Researcher: The target is a Fido domain-containing protein from Peptoniphilus.

Target sequence: MRYISAKEVIKIQEKLIKRYGGSYGIREMNLLNSSIESVFQTFDGEELYPNILDKIIQISYSLIKNHCFIDGNKRIGIMILLYLLEINEVKHNLTNEDLIEIGLKVASGEMDKTNFKKIIEDNIR

Starting nanobody, numbered sequentially along the chain: QLQLVESGGGLVQAGGSMRLSCAASRNTEFSAMGWHRQAPGKQRELVAKIVLDGTFYADSVKGRFTISRDNTKNTVYLQMNSLKVEDTAVYYCAATEGLKGPLYWGQGTQVTVSS

Predicted structure:
Amino acid sequence: MRYISAKEVIKIQEKLIKRYGGSYGIREMNLLNSSIESVFQTFDGEELYPNILDKIIQISYSLIKNHCFIDGNKRIGIMILLYLLEINEVKHNLTNEDLIEIGLKVASGEMDKTNFKKIIEDNIR
Amino acid sequence: QLQLVESGGGLVQAGGSMRLSCAASRNTEFSAMGWHRQAPGKQRELVAKIVLDGTFYADSVKGRFTISRDNTKNTVYLQMNSLKVEDTAVYYCAATEGLKGPLYWGQGTQVTVSS
């Protein structure tokens, strides 16, 4: 699996703040690290997130929900979703309208992880 | 429409080097951009791509080719070193607008590696 490091996520957040405004900075480094690294953890020798898509979904959801950055948490979560789908050659038909709605509803708590996962999986081609 | 113009192709001897350039008509900072190639009688294949700051290569070119981007010029580069005869192909620049949507293609530039 092609993945992303916390350092690379930080660089992307900086690009997003530069382009769209807001405040630079990390609110919670430990949450950022866990949002990315926890999907590779094993329990009793088995991966908790064995499929590539399961890892991508978990990382993206965590980045939106965990408020790791001062600003841009919705945008970074959606950007990392699209980035990981692209670099792992996972085709999808998510529209810009889908992505905006998903980002807003996950951030507000209206959409839980189960529903987020279902929507992403239903849009894989 | 996003327009892509390749340059830098030509004839080179095996073991030599060549640099391809692809200029985009609009800002591509958040785009996936890359190079594909098509040898005679073969299907078009991905050679290298750059997505934000991440770079990715086909196994056949790893260690020999380097993709880079200059966002101030909306240009992506492919530095090709240690060229082999099997690198002979038409090289196409490709890009999306953003991280999704259809690929836009350049017209292609011929690279010919002679033994």
């Amino acid at each position: 699996m092609r993945y992303i490091s916390a350092k690379e996520v930080i660089k992307i957040q900086e690009k997003l703040i530069k382009r769209y405004g807001g405040s630079y900075g990390i609110r919670e480094m430990n949450l950022l690290n866990s949002s990315i690294e926890s999907v590779f953890q094993t329990f009793d020798g088995e991966e908790l997130y064995p499929n590539i898509l399961d890892k991508i979904i978990q990382i993206s959801y965590s980045l939106i929900k965990n408020h790791c950055f001062i600003d841009g948490n919705k945008r970074i979560g959606i950007m990392i979703l699209l980035y990981l789908l692209e670099i792992n050659e996972v085709k999808h038909n998510l529209t810009n309208e889908d992505l905006i709605e998903i980002g807003l509803k996950v951030a507000s708590g209206e959409m839980d992880k189960t529903n987020f996962k279902k929507i992403i999986e239903d849009n894989i081609r | 429409q996003l327009q892509l113009v390749e340059s830098g192709g030509g004839l080179v001897q095996a073991g030599g080097s060549m640099r391809l350039s692809c200029a985009a008509s609009r800002n591509t900072e958040f785009s996936a951009m890359g190079w594909h190639r098509q040898a005679p009688g073969k299907q078009r294949e991905l050679v290298a791509k750059i997505v934000l700051d991440g770079t990715f290569y086909a196994d056949s070119v790893k260690g020999r080719f380097t993709i880079s981007r200059d966002n101030t010029k909306n240009t992506v580069y492919l530095q090709m070193n240690s060229l082999k005869v099997e690198d002979t192909a038409v090289y196409y620049c490709a890009a999306t607008e953003g991280l999704k949507g259809p690929l836009y293609w350049g017209q292609g530039t011929q690279v010919t590696v002679s033994s």

Modeller: Every structure here, and every gain, loss or lack of change, is a computational estimate, not a measurement.

Researcher: The first trial is p.Gly54Met + p.Leu99Thr. Binder Gly54 in CDR2 grazes target Tyr83, while binder Leu99 in CDR3 rests against target Met79, Leu82 and Tyr83. What happens?

Modeller: The variant ranks far lower, with no reliable bound arrangement. Threonine may cover that hydrophobic patch poorly, or methionine may crowd it.

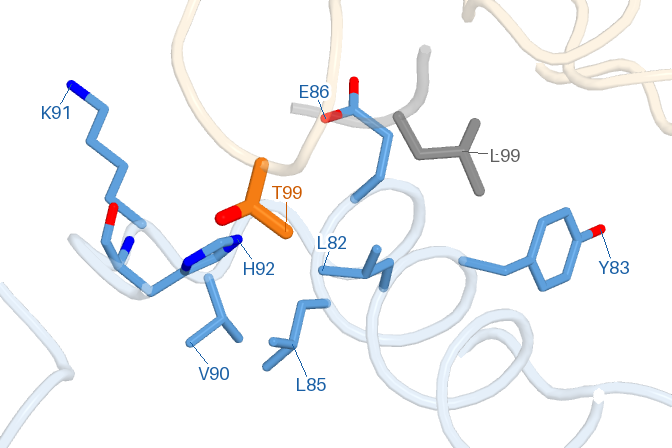
The p.Leu99Thr edit is overlaid on the parent pose, old side chain gray and new orange, with target Leu82 and Tyr83 in blue. Here and below, any dashes link polar atoms that lie close in one sampled model; the discussion ignores those that don't recur across predictions.

Researcher: What about p.Leu99Tyr alone, against that same patch?

Modeller: Predicted affinity falls sharply, and no convincing pose emerges. The site probably cannot accommodate a bulky, rigid ring.

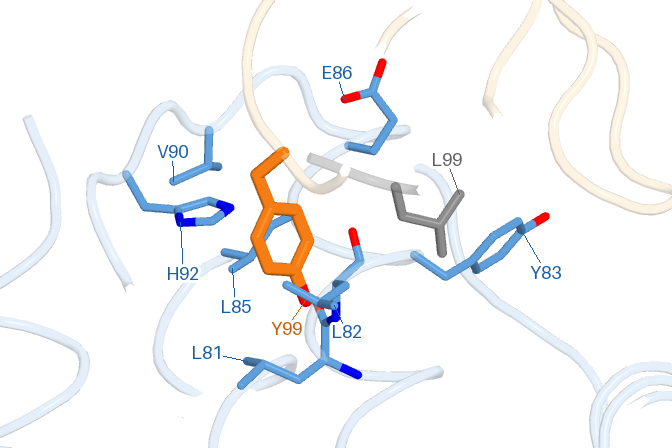
Overlaid on the parent pose, p.Leu99Tyr appears with target Leu82, Tyr83 and Glu86.

Researcher: And p.Glu29Asp + p.Lys100Ser? Binder Glu29 in CDR1 brushes target Lys15 and Arg19; binder Lys100 in CDR3 lies against the target's His92, Asn96 and Leu99.

Modeller: This ranks lower. Asp29 has no lasting contact, and Ser100 only skims target His92 and Leu94. Lost packing may outweigh a new backbone hydrogen bond from binder Thr55 to target Arg2.

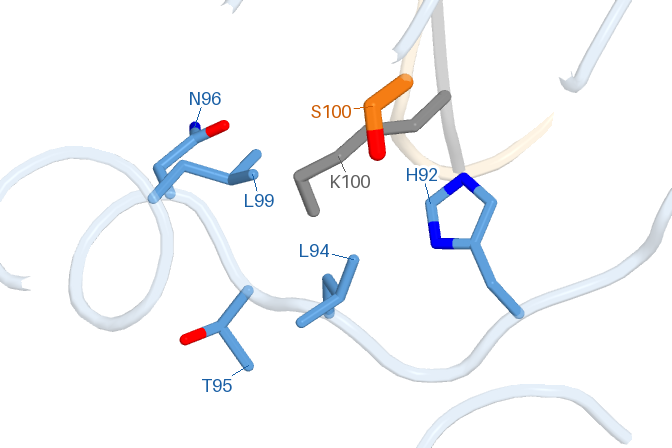
The p.Lys100Ser edit is shown with target His92, Leu94 and Asn96.

Researcher: What does p.Gly98Glu do? This CDR3 glycine has no consistent target contact.

Modeller: It is predicted to strengthen binding greatly, and joins the parent sequence. Glu98 only brushes target Tyr20 and Leu82, while binder Leu99 trades packing against target Met79 for a backbone hydrogen bond to target His92. Those contacts hardly explain so large a gain; attraction to nearby target Arg19 may contribute.

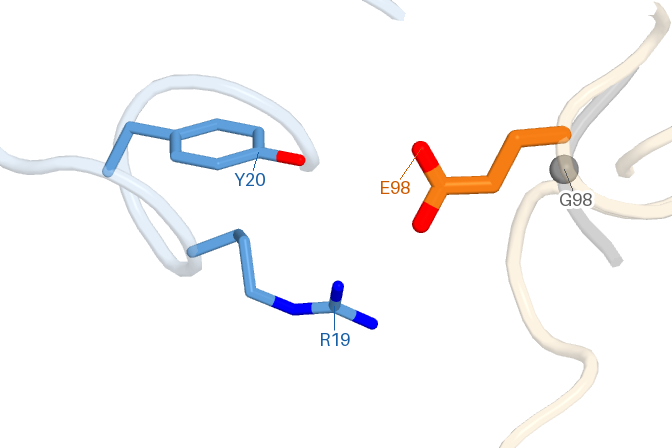
Target Arg19 and Tyr20 are drawn around p.Gly98Glu.

Researcher: Next is p.Thr96Arg + p.Lys100Ser. In CDR3, Thr96 lightly touches target Glu86, and Lys100 now leans on and hydrogen-bonds to target Asn96.

Modeller: The ranking is essentially unchanged, so neither edit is kept. Arg96 forms a salt bridge with target Glu86, and Ser100 keeps the hydrogen bond without the packing. Binder Leu99 regains target Met79 but loses its bond to His92. Gains and losses may cancel.

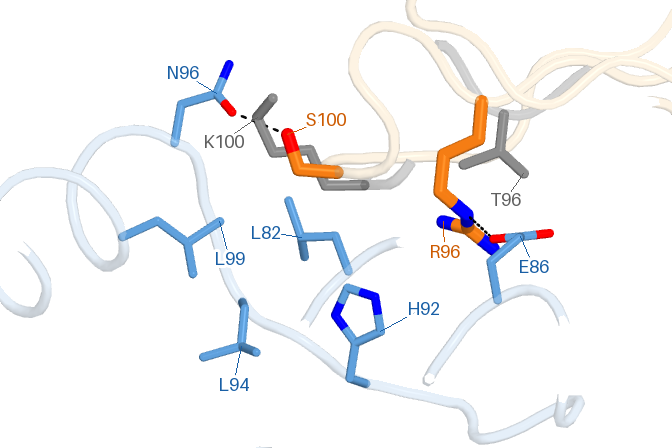
The edits p.Thr96Arg + p.Lys100Ser appear with target Glu86 and Asn96.

Researcher: How about p.Phe30Tyr? This CDR1 ring sits against target Lys15, Leu16, Arg19 and Met79.

Modeller: Predicted affinity holds about level, and the parent sequence stays. Tyr30 retains only target Lys15 and Arg19, but binder Glu98 gains a salt bridge to that arginine, perhaps offsetting the reduced hydrophobic contact.

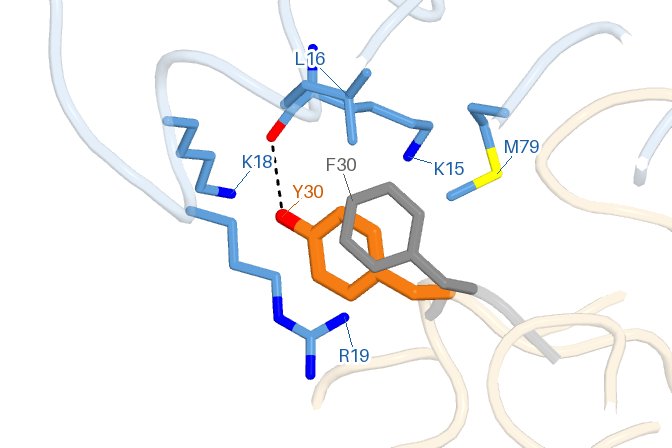
Target Lys15, Leu16, Arg19 and Met79 are shown with p.Phe30Tyr.

Researcher: And p.Asp53Trp + p.Phe56Glu? In CDR2, Asp53 forms a salt bridge with target Lys15, and Phe56 rests on target Arg2 and Ile87.

Modeller: Together they are predicted to weaken binding severely, leaving no dependable pose. Removing a charge pair and putting a carboxylate beside an isoleucine could each be costly.

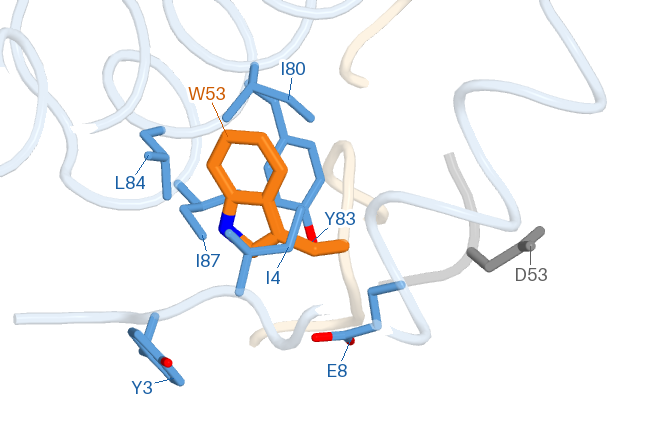
Laid onto the parent pose, p.Asp53Trp appears with target Ile4, Tyr83 and Ile87.

Researcher: Take p.Phe56Trp + p.Glu98Trp, replacing that same ring and the glutamate that grazes target Tyr20 and Leu82.

Modeller: The pair ranks far lower and cannot be placed with confidence. Either indole may be too large, and losing the negative charge may also matter.

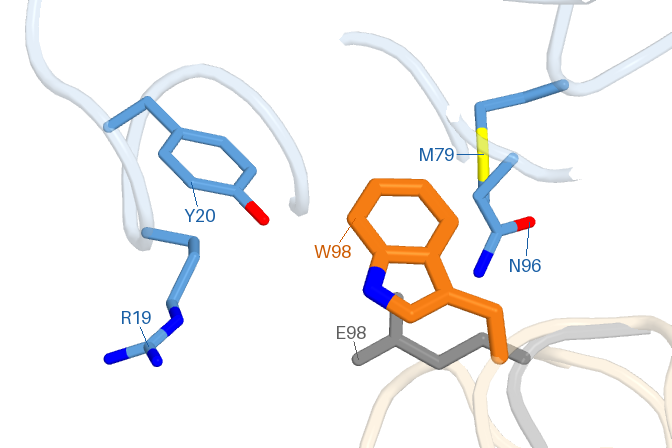
The p.Glu98Trp edit is drawn with target Arg19, Tyr20 and Met79.

Researcher: What about p.Lys100Phe, replacing the lysine that lies along and hydrogen-bonds to target Asn96?

Modeller: Predicted affinity falls steeply, with no trustworthy complex. Phenylalanine's side chain cannot make that bond, and its rigid ring may fit badly where a flexible chain fits.

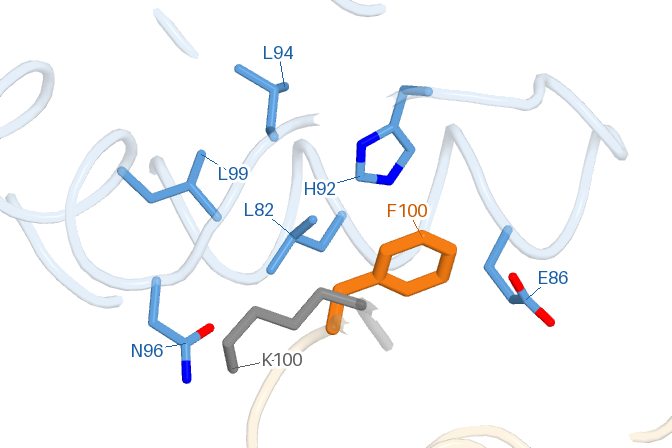
Target Leu82, His92 and Asn96 accompany p.Lys100Phe.

Researcher: And p.Phe30Tyr + p.Leu99Tyr? Binder Phe30 has the contacts already described. Binder Leu99 now meets target Leu82, Tyr83 and Glu86, with a backbone hydrogen bond to His92.

Modeller: This ranks much lower, again without a reliable pose. Tyr99 is the likelier cause, since it is damaging alone, whereas Tyr30 alone is neutral.

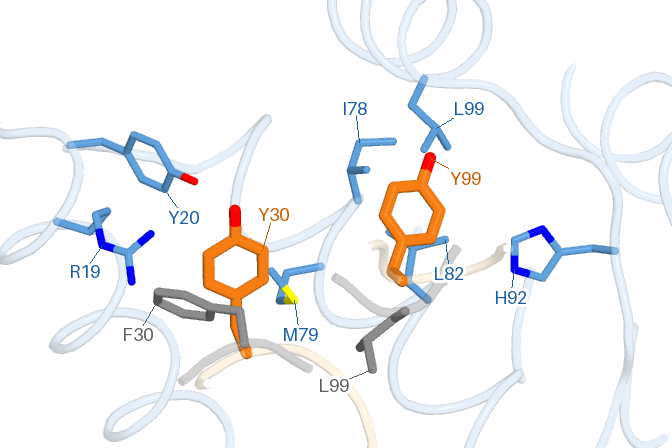
The edits p.Phe30Tyr + p.Leu99Tyr are overlaid on the parent pose with target Arg19, Met79 and Leu82.

Researcher: Then p.Gly54Ile + p.Leu99Val changes that same leucine and the glycine skimming target Tyr83.

Modeller: Binding is predicted to weaken greatly, and the placement is uncertain. Valine may lack leucine's reach, or isoleucine may strain CDR2; this trial cannot separate them.

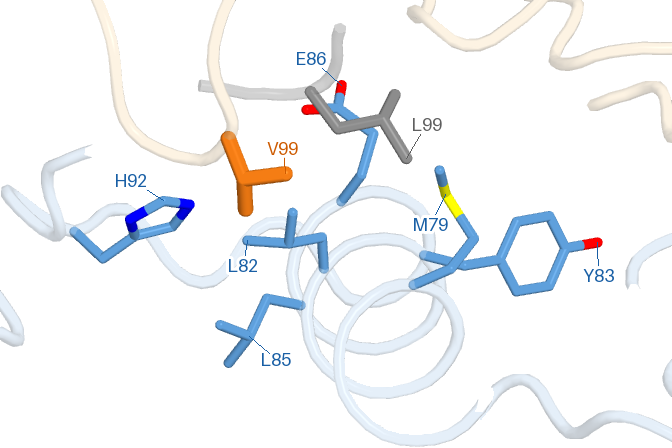
Superimposed on the parent pose, p.Leu99Val appears with target Met79, Leu82 and Tyr83.

Researcher: What of p.Thr55Ile + p.Thr96Arg? Binder Thr55 in CDR2 has no stable target contact, and Thr96 just reaches target Glu86.

Modeller: Predicted affinity rises, and both edits enter the parent sequence. Ile55 also makes no lasting contact, while Arg96 forms a salt bridge with target Glu86. That charge pair is a plausible reason, though no trial tests it alone.

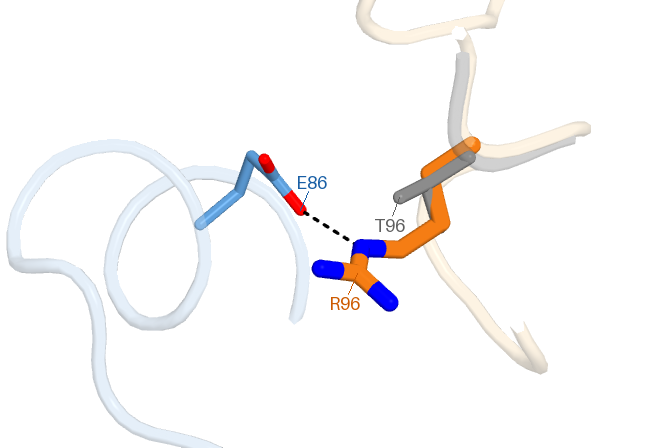
The p.Thr96Arg edit is shown with target Glu86.

Researcher: In this parent sequence, binder Glu98 forms a salt bridge with target Arg19. How does p.Glu98Asp fare?

Modeller: It ranks about the same, so glutamate stays. The shorter Asp98 loses the bridge and only grazes target Leu82. Negative charge in this area may matter more than a particular pairing.

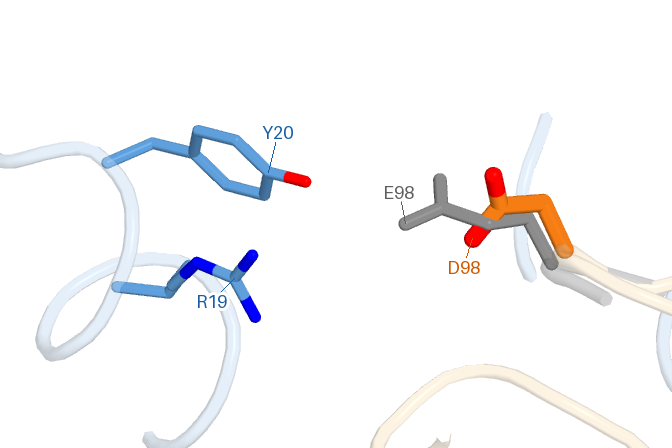
Target Arg19 and Tyr20 appear with p.Glu98Asp.

Researcher: And p.Gly54Asp + p.Glu98Ser, replacing the glycine beside target Tyr83 and that bridging glutamate?

Modeller: Predicted affinity falls a long way. Asp54 hydrogen-bonds to target Tyr83, and binder Leu99 and Lys100 gain packing against target Met79 and Leu82 respectively, but Ser98 has no steady partner. Losing the charge at 98 or glycine's flexibility at 54 may outweigh those additions.

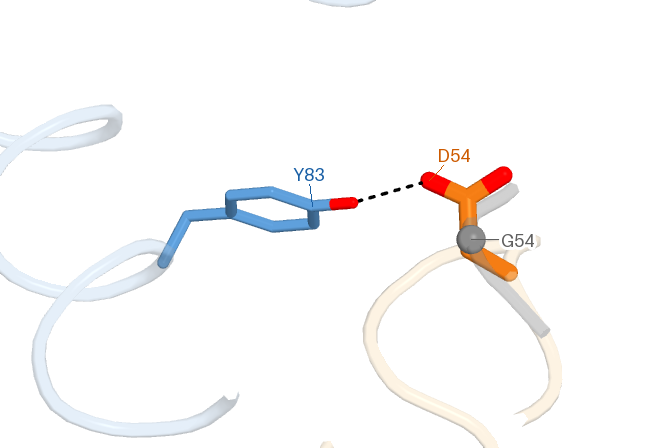
The p.Gly54Asp edit is drawn with target Tyr83.

Researcher: What about p.Lys49Ile? This CDR2 lysine makes a salt bridge with target Glu86 and hydrogen-bonds to its backbone.

Modeller: It ranks lower. Ile49 merely brushes target Glu86 and Ile87, and binder Phe30 loses target Leu16. A hydrocarbon side chain supplies neither polar interaction, which probably explains the decline.

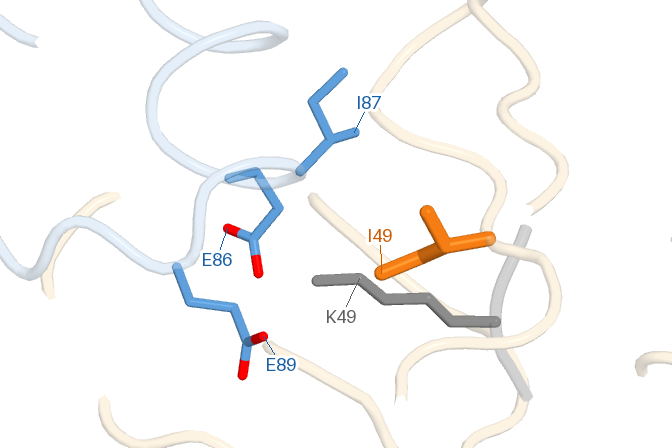
Target Glu86, Ile87 and Glu89 are shown with p.Lys49Ile.

Researcher: And p.Asp53Arg, at the aspartate paired with target Lys15?

Modeller: It is predicted to weaken binding markedly. The salt bridge disappears, and Arg53 lies against target Lys11. Binder Leu52 loses target Met79, although binder Lys100 gains target Leu99. A positive charge likely suits these two target lysines poorly.

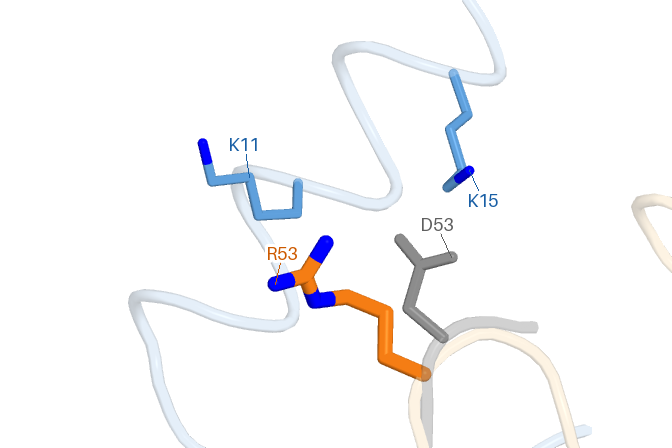
The p.Asp53Arg edit appears with target Lys11 and Lys15.

Researcher: Next is p.Ser31Gly + p.Lys100Leu. Binder Ser31 in CDR1 has no persistent contact, and Lys100 still rests against and hydrogen-bonds to target Asn96.

Modeller: This ranks higher and becomes the parent sequence. Gly31 has no regular partner either, but Leu100 nestles against target Leu82, Asn96 and Leu99, and binder Leu99 regains target Met79. Hydrophobic packing may more than repay the lost hydrogen bond, though glycine could also contribute.

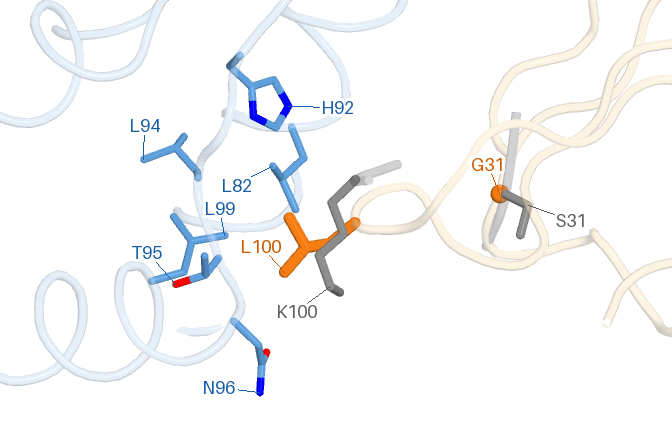
The edits p.Ser31Gly + p.Lys100Leu are shown with target Leu82, Asn96 and Leu99.

Researcher: How about p.Phe56Gln + p.Tyr57His? In CDR2, Phe56 covers target Arg2 and Ile87, and Tyr57 has a backbone hydrogen bond to that arginine.

Modeller: Predicted affinity falls sharply. Gln56 keeps both contacts, but His57 loses the bond, and binder Lys49 loses its bond to the target Glu86 backbone. Target Lys15 gains packing and a backbone hydrogen bond from binder Glu29, yet also has the positive binder Arg69 close by. The lost bonds, missing aromatic surface and repulsion may all count.

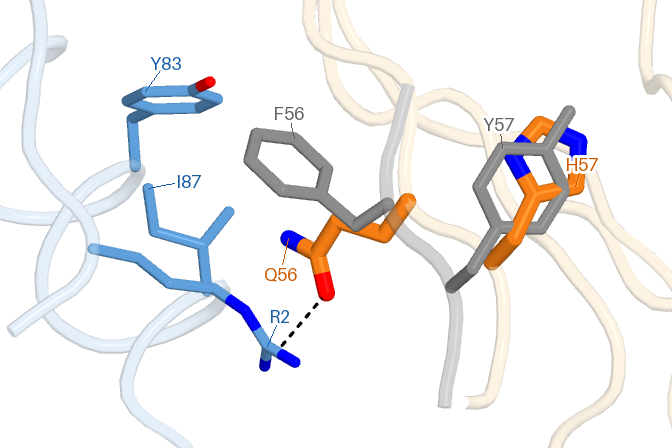
Target Arg2, Tyr83 and Ile87 accompany p.Phe56Gln + p.Tyr57His.

Researcher: And p.Leu52Glu + p.Leu99Lys? Binder Leu52 in CDR2 touches target Ile12, Met79 and Tyr83; binder Leu99 touches target Met79, Leu82, Tyr83 and Glu86.

Modeller: The variant ranks far lower, with no credible pose. Burying either charge against this largely hydrophobic surface is probably costly.

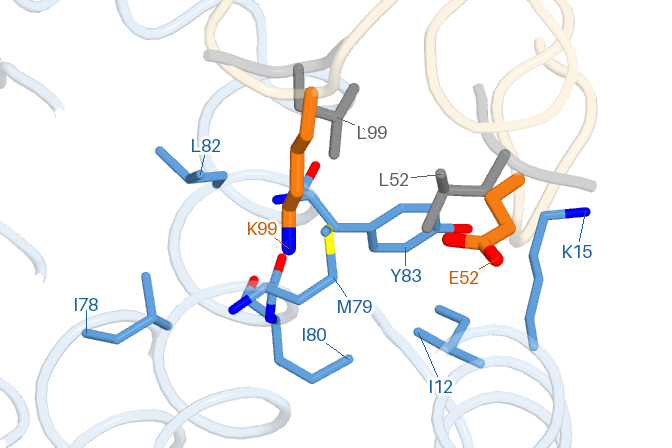
Overlaid on the parent pose, p.Leu52Glu + p.Leu99Lys appear with target Ile12, Met79 and Tyr83.

Researcher: Which design ranks highest overall?

Modeller: The one carrying p.Ser31Gly + p.Thr55Ile + p.Thr96Arg + p.Gly98Glu + p.Lys100Leu. It ranks far above the start, and its interface is predicted with confidence.

Its sequence is: QLQLVESGGGLVQAGGSMRLSCAASRNTEFGAMGWHRQAPGKQRELVAKIVLDGIFYADSVKGRFTISRDNTKNTVYLQMNSLKVEDTAVYYCAAREELLGPLYWGQGTQVTVSS

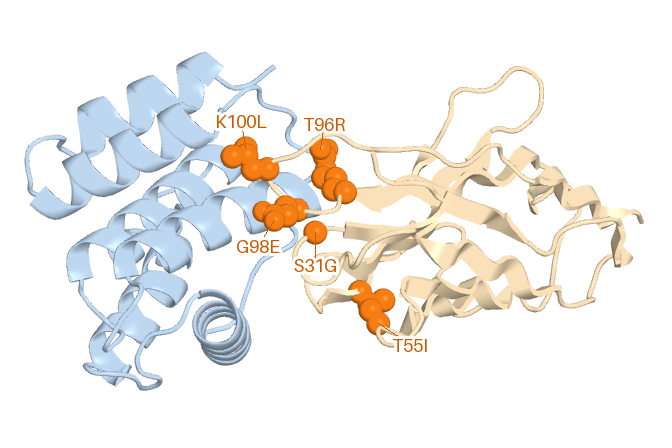
The whole final complex shows the target in pale blue and the binder in pale orange, with side chains that differ from the start as orange spheres.

Researcher: So what does this target want from a binder?

Modeller: The predictions favor a hydrophobic centre bordered by complementary charges. Binder leucines at 52, 99 and 100 cover the target's helical surface around Ile12, Met79, Leu82, Tyr83 and Leu99. Binder position 30 accepts phenylalanine or tyrosine, and Phe56 covers target Arg2 and Ile87. Around these, the predictions favor acidic binder residues at 53 and 98, near target Lys15 and Arg19, and basic ones at 49 and 96, facing target Glu86.

They disfavor tyrosine at binder position 99, phenylalanine at 100, charge reversal at 53 and a hydrophobic replacement for Lys49. Keeping binder Leu52, Gly54 and Phe56 also looks safer, although their replacements appear only alongside other edits.